Scientist: A proline sits in a target loop, with the binder's first two strands lying against it. What are these proteins?

Colleague: The target is a ribosomal-protein-alanine N-acetyltransferase from Burkholderiaceae, and the partner is a 64-residue minibinder. Every structure and binding outcome here is computed, and nothing is measured.

Scientist: Here is the target sequence: MLPLFTEVDVSNAARIQLRPIDMSDAQRIFEIWSDREVMRFYDLAPLNSIDDARLLVSAMLKELAEGLSVRWAIVSKCSMRFIGSCGFRFDSRFYSASISFELERHSWRQGLMREALNAAIAHAYDHWQINRIQAITNLDNYASIGLLKSLGFVEEGVMRQWGYWKDAFHDVHLFSRIRADQRAMQTSLPA

And the starting binder, our first reference: MNLKLIILAYEDKLQVAFLDEEGEPLVLVLKKEDGKWKVISSSDKERSKKYEKIVIEAVEKEFP

Modelled complex:
């Protein structure tokens, strides 16, 4: 049995909250994941229909039920609208997880994803048996590279032609954090 | 009989995910009303009916 999850602590996230994704999010997921600029660097083509979004949410809920992943809706506290999502896919054999995330274009460059990921990462370390959190990103996704570095991720290298999507092979950056990094950040003095 | 429940707490609710006896996923949302946990939605109303009592009992034990 996977451990019980508590609500993600968003007390240090002034502008967003995190809640579980459910089927009611399919319309907003379609709107966000049909945006070519949002999906520019994703391993999935932009969605073509609301039915694609419903299938995606169904797959997310199936993976949750299997204990393989968790994904949260990122909700703006100001508008109470779904503005993006973030989540983890677990490899419990090695006490590791992969993180992924996306945000609607209107919400970019405001620090909102940083707030969400800080909360989600802290939650993962506080409540789960996770040591390593990793992320991959395209080589020219400078926004995500900058975000990951600002969250204390360390670049480990380039995985040559690691991915295949959109009819092409892709090199990716590999980034990681480990539990020891989280403890060091928790003892850091505020700026 | 031995359901593995994944429980995500948020606000005053719990999202409970599990696999049925055939390995198909079910999701229930529970809310505490008048001191008792009640199922307020499900991913499949017909398939989930036989699991609601077991899920409520488990939730009441963990979140009294």
């Amino acid at each position: 049995m996977l451990p019980l999850f508590t609500e993600v602590d968003v007390s240090n996230a002034a502008r967003i909250q995190l809640r579980p994704i459910d089927m009611s999010d399919a319309q907003r997921i379609f709107e966000i994941w049909s945006d070519r600029e949002v999906m520019r660097f994703y391993d999935l083509a932009p969605l073509n229909s609301i039915d694609d979004a419903r299938l995606l949410v169904s797959a997310m809920l199936k993976e949750l039920a299997e204990g393989l992943s968790v994904r949260w809706a990122i909700v703006s506290k100001c508008s109470m609208r779904f503005i993006g999502s973030c989540g983890f896919r677990f490899d419990s054999r090695f006490y590791s997880a992969s993180i992924s995330f996306e945000l609607e274009r209107h919400s970019w460059r405001q620090g909102l994803m940083r707030e969400a990921l800080n909360a989600a990462i802290a939650h993962a370390y506080d409540h789960w048996q996770i040591n390593r959190i990793q992320a991959i990103t395209n080589l020219d996704n400078y926004a995500s590279i900058g975000l990951l570095k600002s969250l204390g991720f360390v670049e480990e290298g380039v995985m040559r032609q690691w991915g295949y999507w959109k009819d092409a092979f892709h090199d990716v950056h590999l980034f990681s954090r480990i539990r020891a990094d989280q403890r060091a950040m928790q003892t850091s003095l505020p700026a | 009989m031995n359901l593995k429940l994944i429980i995500l707490a948020y606000e005053d609710k719990l999202q409970v995910a599990f696999l049925d006896e055939e390995g198909e996923p079910l999701v229930l949302v529970l809310k505490k009303e008048d001191g008792k946990w009640k199922v307020i939605s499900s991913s499949d109303k017909e398939r989930s009916k036989k699991y609601e009592k077991i899920v409520i009992e488990a939730v009441e034990k963990e979140f009294p």

How do they meet?

Colleague: The binder's first strand pairs with the target backbone at Phe5 and reaches that proline, Pro20. Its second and third strands rest on the target helix around Leu61 to Glu66.

Scientist: What does Y10H do, in the binder's first strand?

Colleague: The variant is a poorer predicted binder. Tyr10 lies against the target's Arg19 and Pro20, while the histidine variant has no reliable placement. The smaller ring may cover that patch less well in this design.

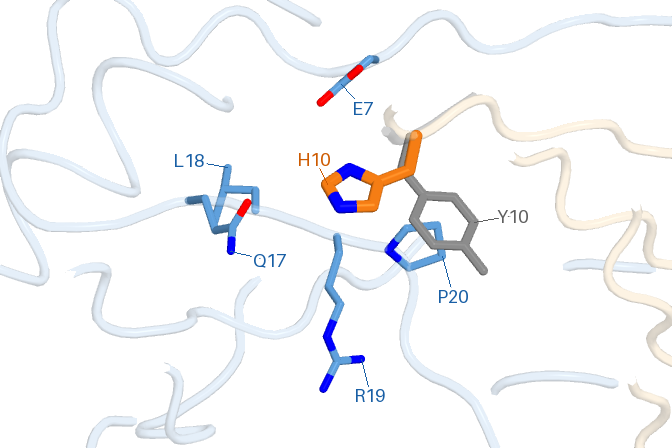
Binder swap Y10H near target Glu7, Arg19 and Pro20, with the old side chain gray, the new one orange and target residues blue. Here and below, any dashes link polar atoms that lie close in one sampled model; only those that persist from model to model count as bonds in the text.

Scientist: And E11L with E62R?

Colleague: The pair comes out behind in the prediction. Binder Glu11, in a loop, hydrogen-bonds through its backbone to target Glu7, and Glu62, in the binder's helix, touches target Leu4. The variant's position is uncertain, and neither swap can be singled out.

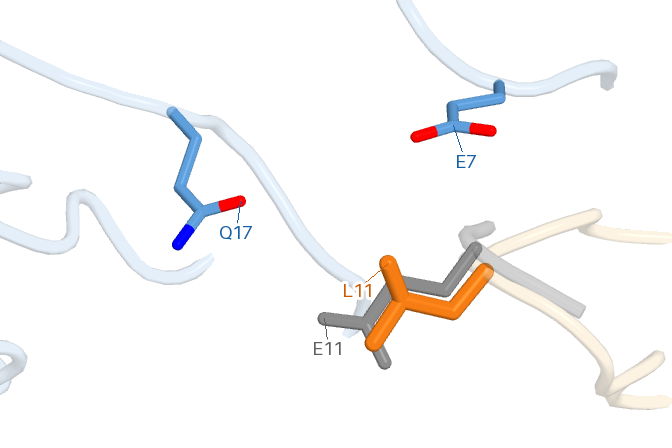
Binder swap E11L near target Glu7 and Gln17.

Scientist: How about E11G with A58V?

Colleague: This is a better predicted binder, and it becomes the reference. Gly11 keeps the backbone bond to target Glu7, while helix position 58 makes no consistent target contact as alanine or valine. Removing a negative charge near Glu7 could help, but the leucine variant removes it too, so the contacts leave the gain unexplained.

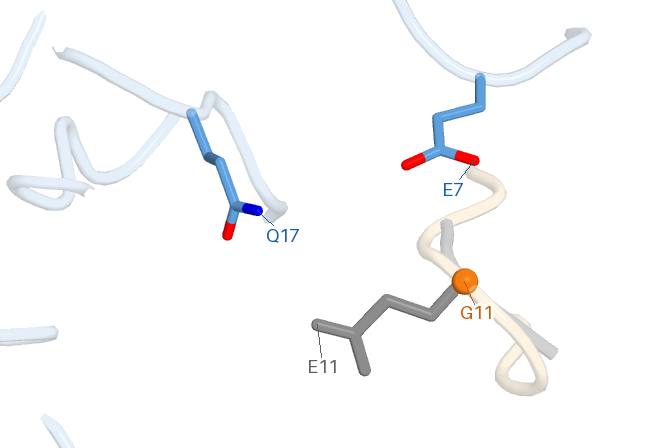
Binder swap E11G near target Glu7 and Gln17.

Scientist: What about L19E, in the second strand?

Colleague: The modelled interaction gets weaker. Leu19 rests on target Ala65 and Glu66, and with glutamate there is no dependable arrangement. Plausibly it gives up nonpolar contact while bringing like charges together.

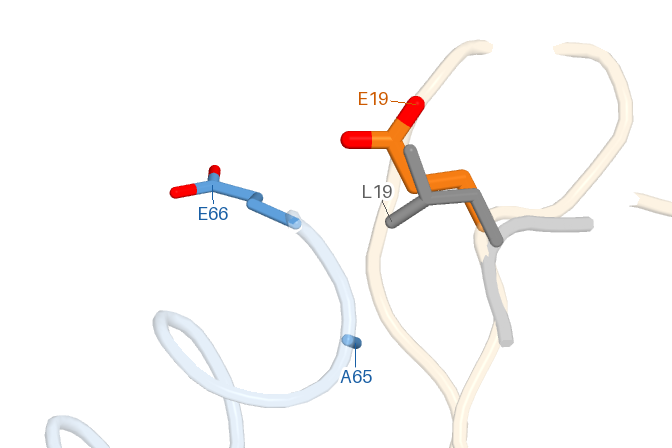
Binder swap L19E near target Ala65 and Glu66.

Scientist: And P25E, in the third strand?

Colleague: That is predicted to impair binding greatly. Pro25 sits against target Lys62, and the glutamate variant finds no clear fit. A salt bridge might look plausible, but proline's compact ring and restrained backbone probably matter more.

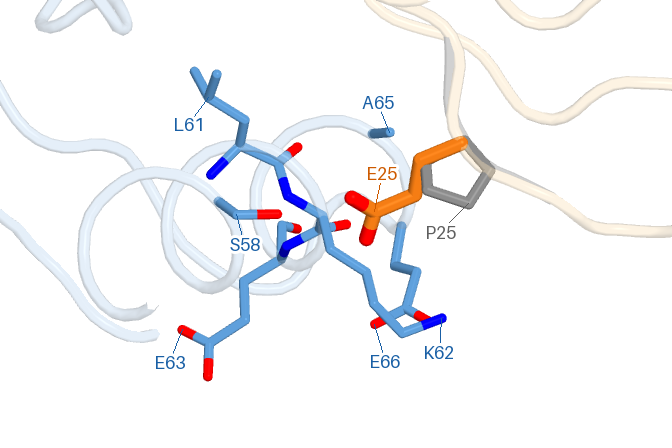
Binder swap P25E, overlaid on the earlier pose, near target Ser58, Leu61 and Lys62.

Scientist: What happens with F18V, in the second strand?

Colleague: It comes out behind in the prediction. Phe18 only grazes target Ala65, yet with valine the complex is uncertain. So little contact hardly explains that, though the ring may support the binder's own fold.

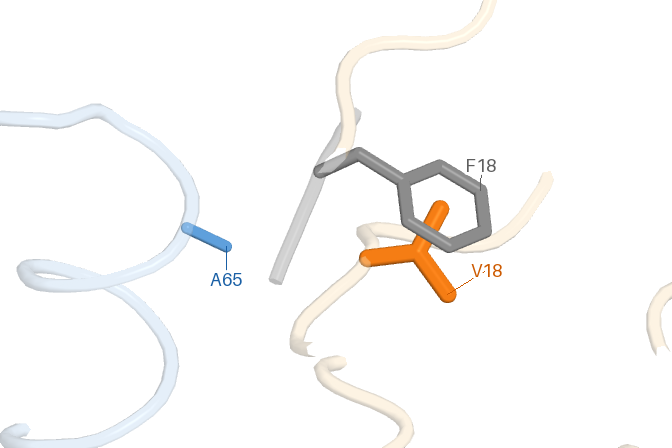
Binder swap F18V near target Ala65.

Scientist: Suppose I6V is combined with Y10H?

Colleague: The result is a much poorer predicted binder. In the first strand, Ile6 touches target Leu64, and Tyr10 covers Arg19 and Pro20. No trustworthy pose emerges with both changed, and the valine's share of the loss is unknown.

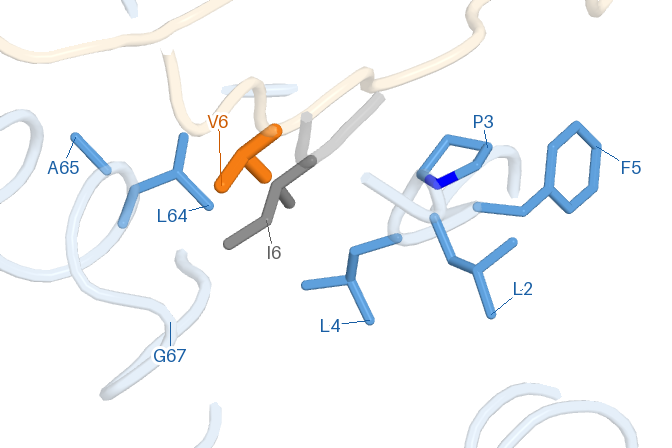
Binder swap I6V near target Phe5, Leu64 and Ala65.

Scientist: And Y10H with V27A?

Colleague: The modelled interaction gets much stronger, and both swaps join the reference. His10 keeps tyrosine's contacts with target Arg19 and Pro20, and also touches and hydrogen-bonds to Glu7. In the third strand, Ala27 settles against target Leu61, which valine only brushes.

Elsewhere, binder Ile7 gains contact with target Leu2 and a backbone bond to Pro3. Binder Pro25 reaches Leu61, while Leu19 loses Glu66. The smaller residue at 27 may let the sheet sit closer, in a position that suits histidine. Y10H alone loses ground in the starting design, but V27A never appears alone, so the credit stays with the pair.

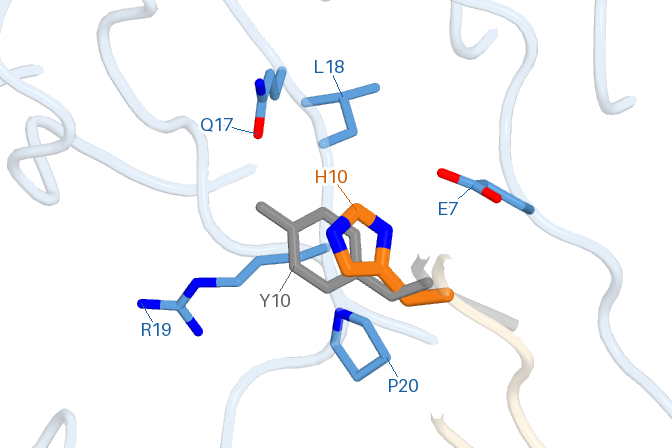
Binder swap Y10H near target Glu7, Leu18, Arg19 and Pro20.

Scientist: What does L5R with E62I give?

Colleague: It falls far behind in the prediction. Leu5, in a binder loop, just skims target Pro3, and Glu62 now touches target Leu2. The variant has no reliable placement. These peripheral contacts explain little, and either swap could be responsible.

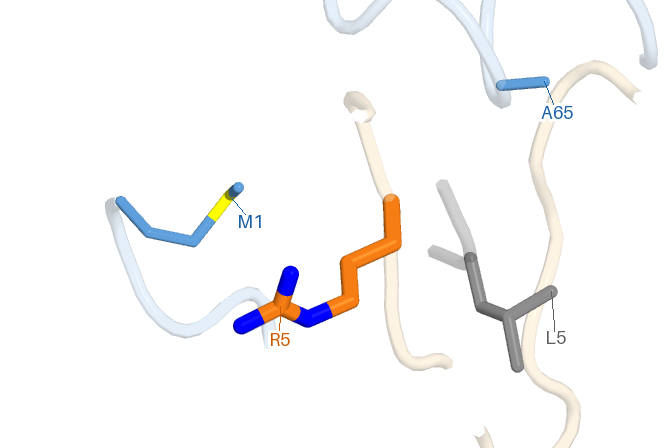
Binder swap L5R near target Met1 and Ala65.

Scientist: And G11N with L19F?

Colleague: Together they are predicted to impair binding severely. Gly11 has its backbone bond to target Glu7, and Leu19 lies against Lys62 and Ala65, but the variant's pose is unresolved. Asparagine might constrain the loop, or phenylalanine might crowd the target helix.

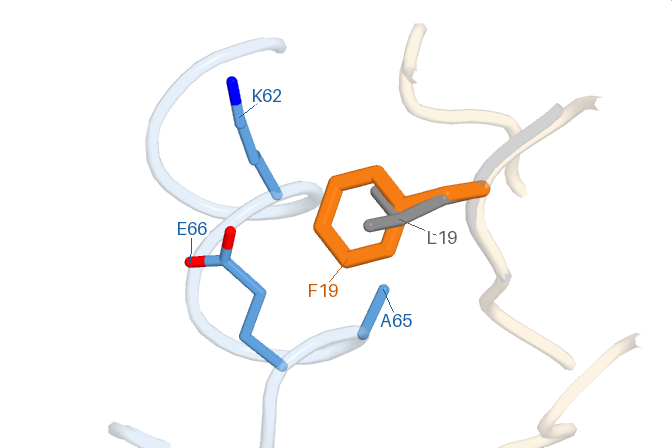
Binder swap L19F, overlaid on the earlier pose, near target Lys62, Ala65 and Glu66.

Scientist: How does Q15F with E62I fare?

Colleague: It is a far poorer predicted binder. Gln15, in the second strand, touches target Pro20 and hydrogen-bonds to the backbone of Ile21. Phe15 keeps Pro20 and reaches Asp22, but its ring cannot make that bond. Binder positions 62 and 7 also lose contact with target Leu2. The missing bond is a reasonable suspect, although E62I may contribute.

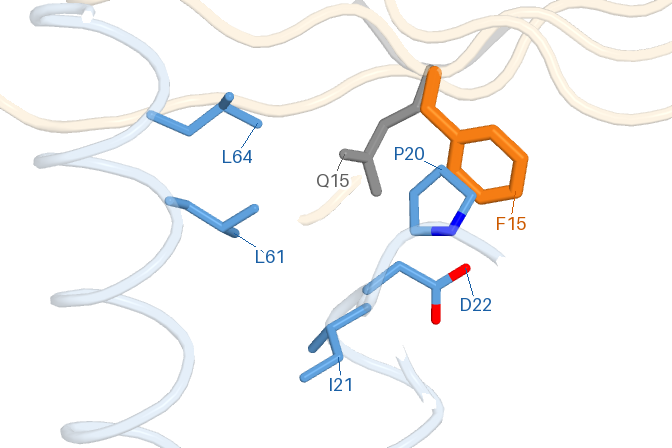
Binder swap Q15F near target Pro20, Ile21 and Asp22.

Scientist: What about L8F, in the first strand?

Colleague: The modelled interaction gets much weaker. Leu8 nestles among target Phe5, Pro20 and Leu64, and phenylalanine yields no convincing complex. Both are hydrophobic, so the likely problem is a rigid ring too bulky for the space.

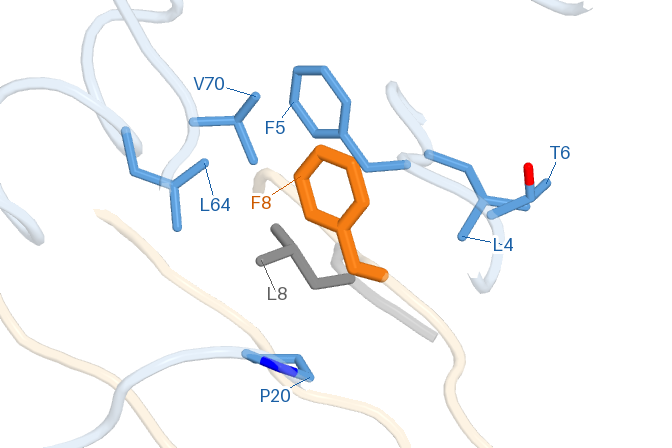
Binder swap L8F, overlaid on the earlier pose, near target Phe5, Pro20 and Leu64.

Scientist: And Q15K with L19M?

Colleague: That variant comes out far behind in the prediction. Gln15 bonds to the target's Ile21 backbone and Leu19 rests on Lys62 and Ala65, while their replacements leave the docking uncertain. Lysine lacks glutamine's amide and methionine is more flexible than leucine, but their effects cannot be separated.

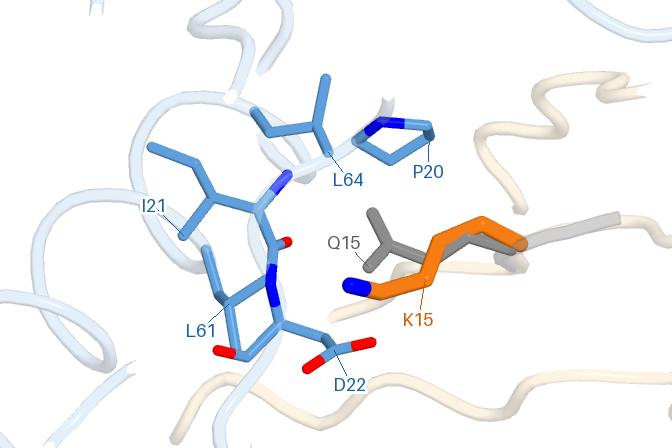
Binder swap Q15K, overlaid on the earlier pose, near target Pro20, Ile21 and Asp22.

Scientist: What does S43A do, in a binder loop?

Colleague: Predicted binding is sharply impaired. Ser43 touches target Met23, and the alanine variant has no dependable pose. That contact doesn't account for so large a loss, but the serine hydroxyl may help shape the loop.

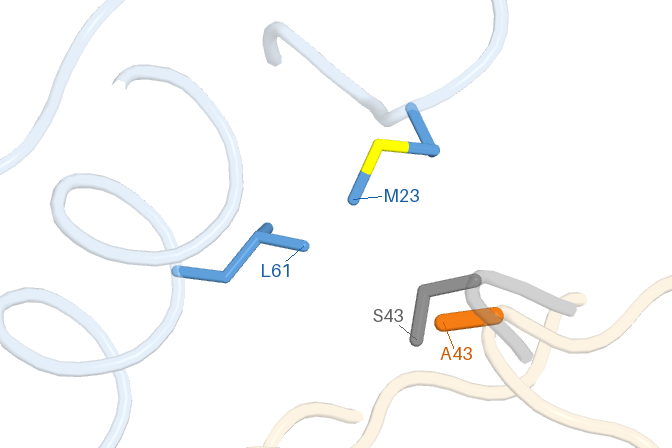
Binder swap S43A near target Met23 and Leu61.

Scientist: And I6A?

Colleague: It is predicted to improve binding, and it enters the reference. Ile6 touches target Pro3, Phe5, Leu64 and Ala65, and alanine keeps all but Phe5. Binder Leu8 now reaches target Val70, and Ala9 gains a backbone bond with Glu7, though binder Ile7 and Val58 lose contact with Leu2.

Less bulk may let the strand pair more closely. The earlier I6V also trims this position, but it comes with Y10H and without Ala27, so it is no clean comparison.

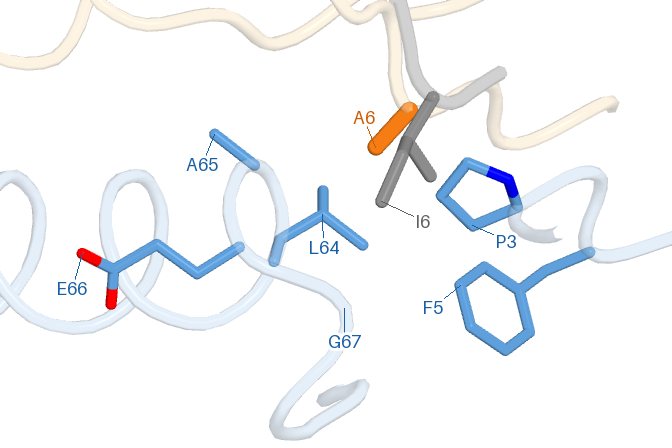
Binder swap I6A near target Pro3, Phe5, Leu64 and Ala65.

Scientist: What about A6W with L8W?

Colleague: This is a much poorer predicted binder. Ala6 fits against target Pro3, Leu64 and Ala65, and Leu8 against Phe5, Pro20, Leu64 and Val70. With tryptophans, no credible pose remains. Crowding would agree with L8F and I6A, though neither tryptophan is assessed alone.

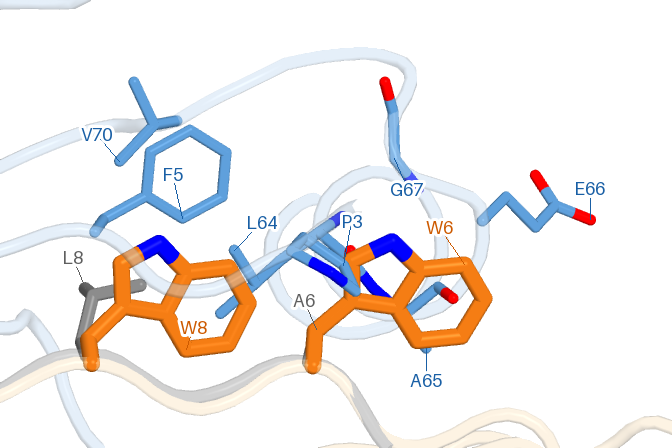
Binder swaps A6W and L8W, overlaid on the earlier pose, near target Pro3, Phe5, Leu64 and Val70.

Scientist: And P25R?

Colleague: The modelled interaction gets far weaker. Pro25 now lies against target Ser58, Leu61 and Lys62, and the arginine variant cannot be placed reliably. Repulsion from Lys62 is possible, but glutamate also does badly here, which points to the loss of proline's shape.

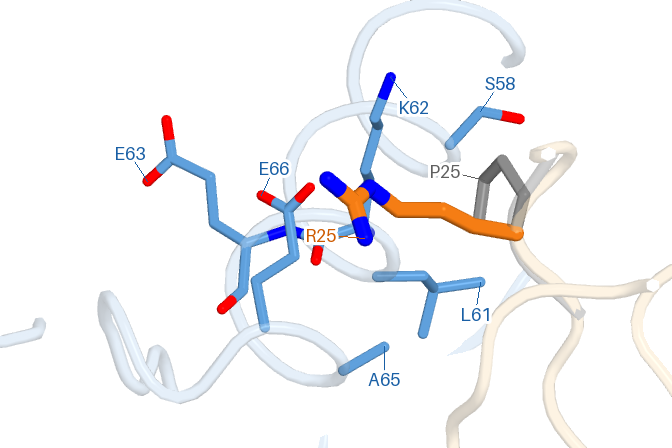
Binder swap P25R, overlaid on the earlier pose, near target Ser58, Leu61 and Lys62.

Scientist: Which design is best overall?

Colleague: The one carrying I6A, Y10H, E11G, V27A and A58V. It is a far better predicted binder than the start, and its interface is modelled with confidence.

Its sequence is: MNLKLAILAHGDKLQVAFLDEEGEPLALVLKKEDGKWKVISSSDKERSKKYEKIVIEVVEKEFP

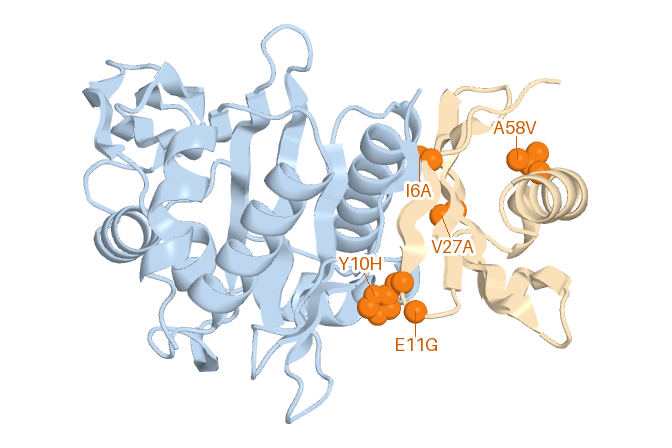
The final complex, with the target pale blue, the binder pale orange and side chains that differ from the start as orange spheres.

Scientist: So what does this target want from a binder?

Colleague: The predictions favor a closely paired strand, with binder Ile7, Ala9 and Gly11 making backbone hydrogen bonds along target Pro3 to Glu7. They favor a small alanine at binder position 6 and leucine at 8, against the hydrophobic patch around target Leu64.

Beside target Pro20, they favor polar side chains that reach the backbone: binder Gln15 bonds to Ile21, and His10 to Leu18 as well as to Glu7. That histidine is favored only in company with Ala27. Along the target helix, the preferred surface is compact and nonpolar, made of binder Ala17, Leu19, Pro25 and Ala27.

The predictions argue against aromatic bulk at binder position 8 and probably 6, an acid at 19, and a charged replacement for Pro25. They also favor keeping binder Phe18 and Ser43, however modest their contacts look.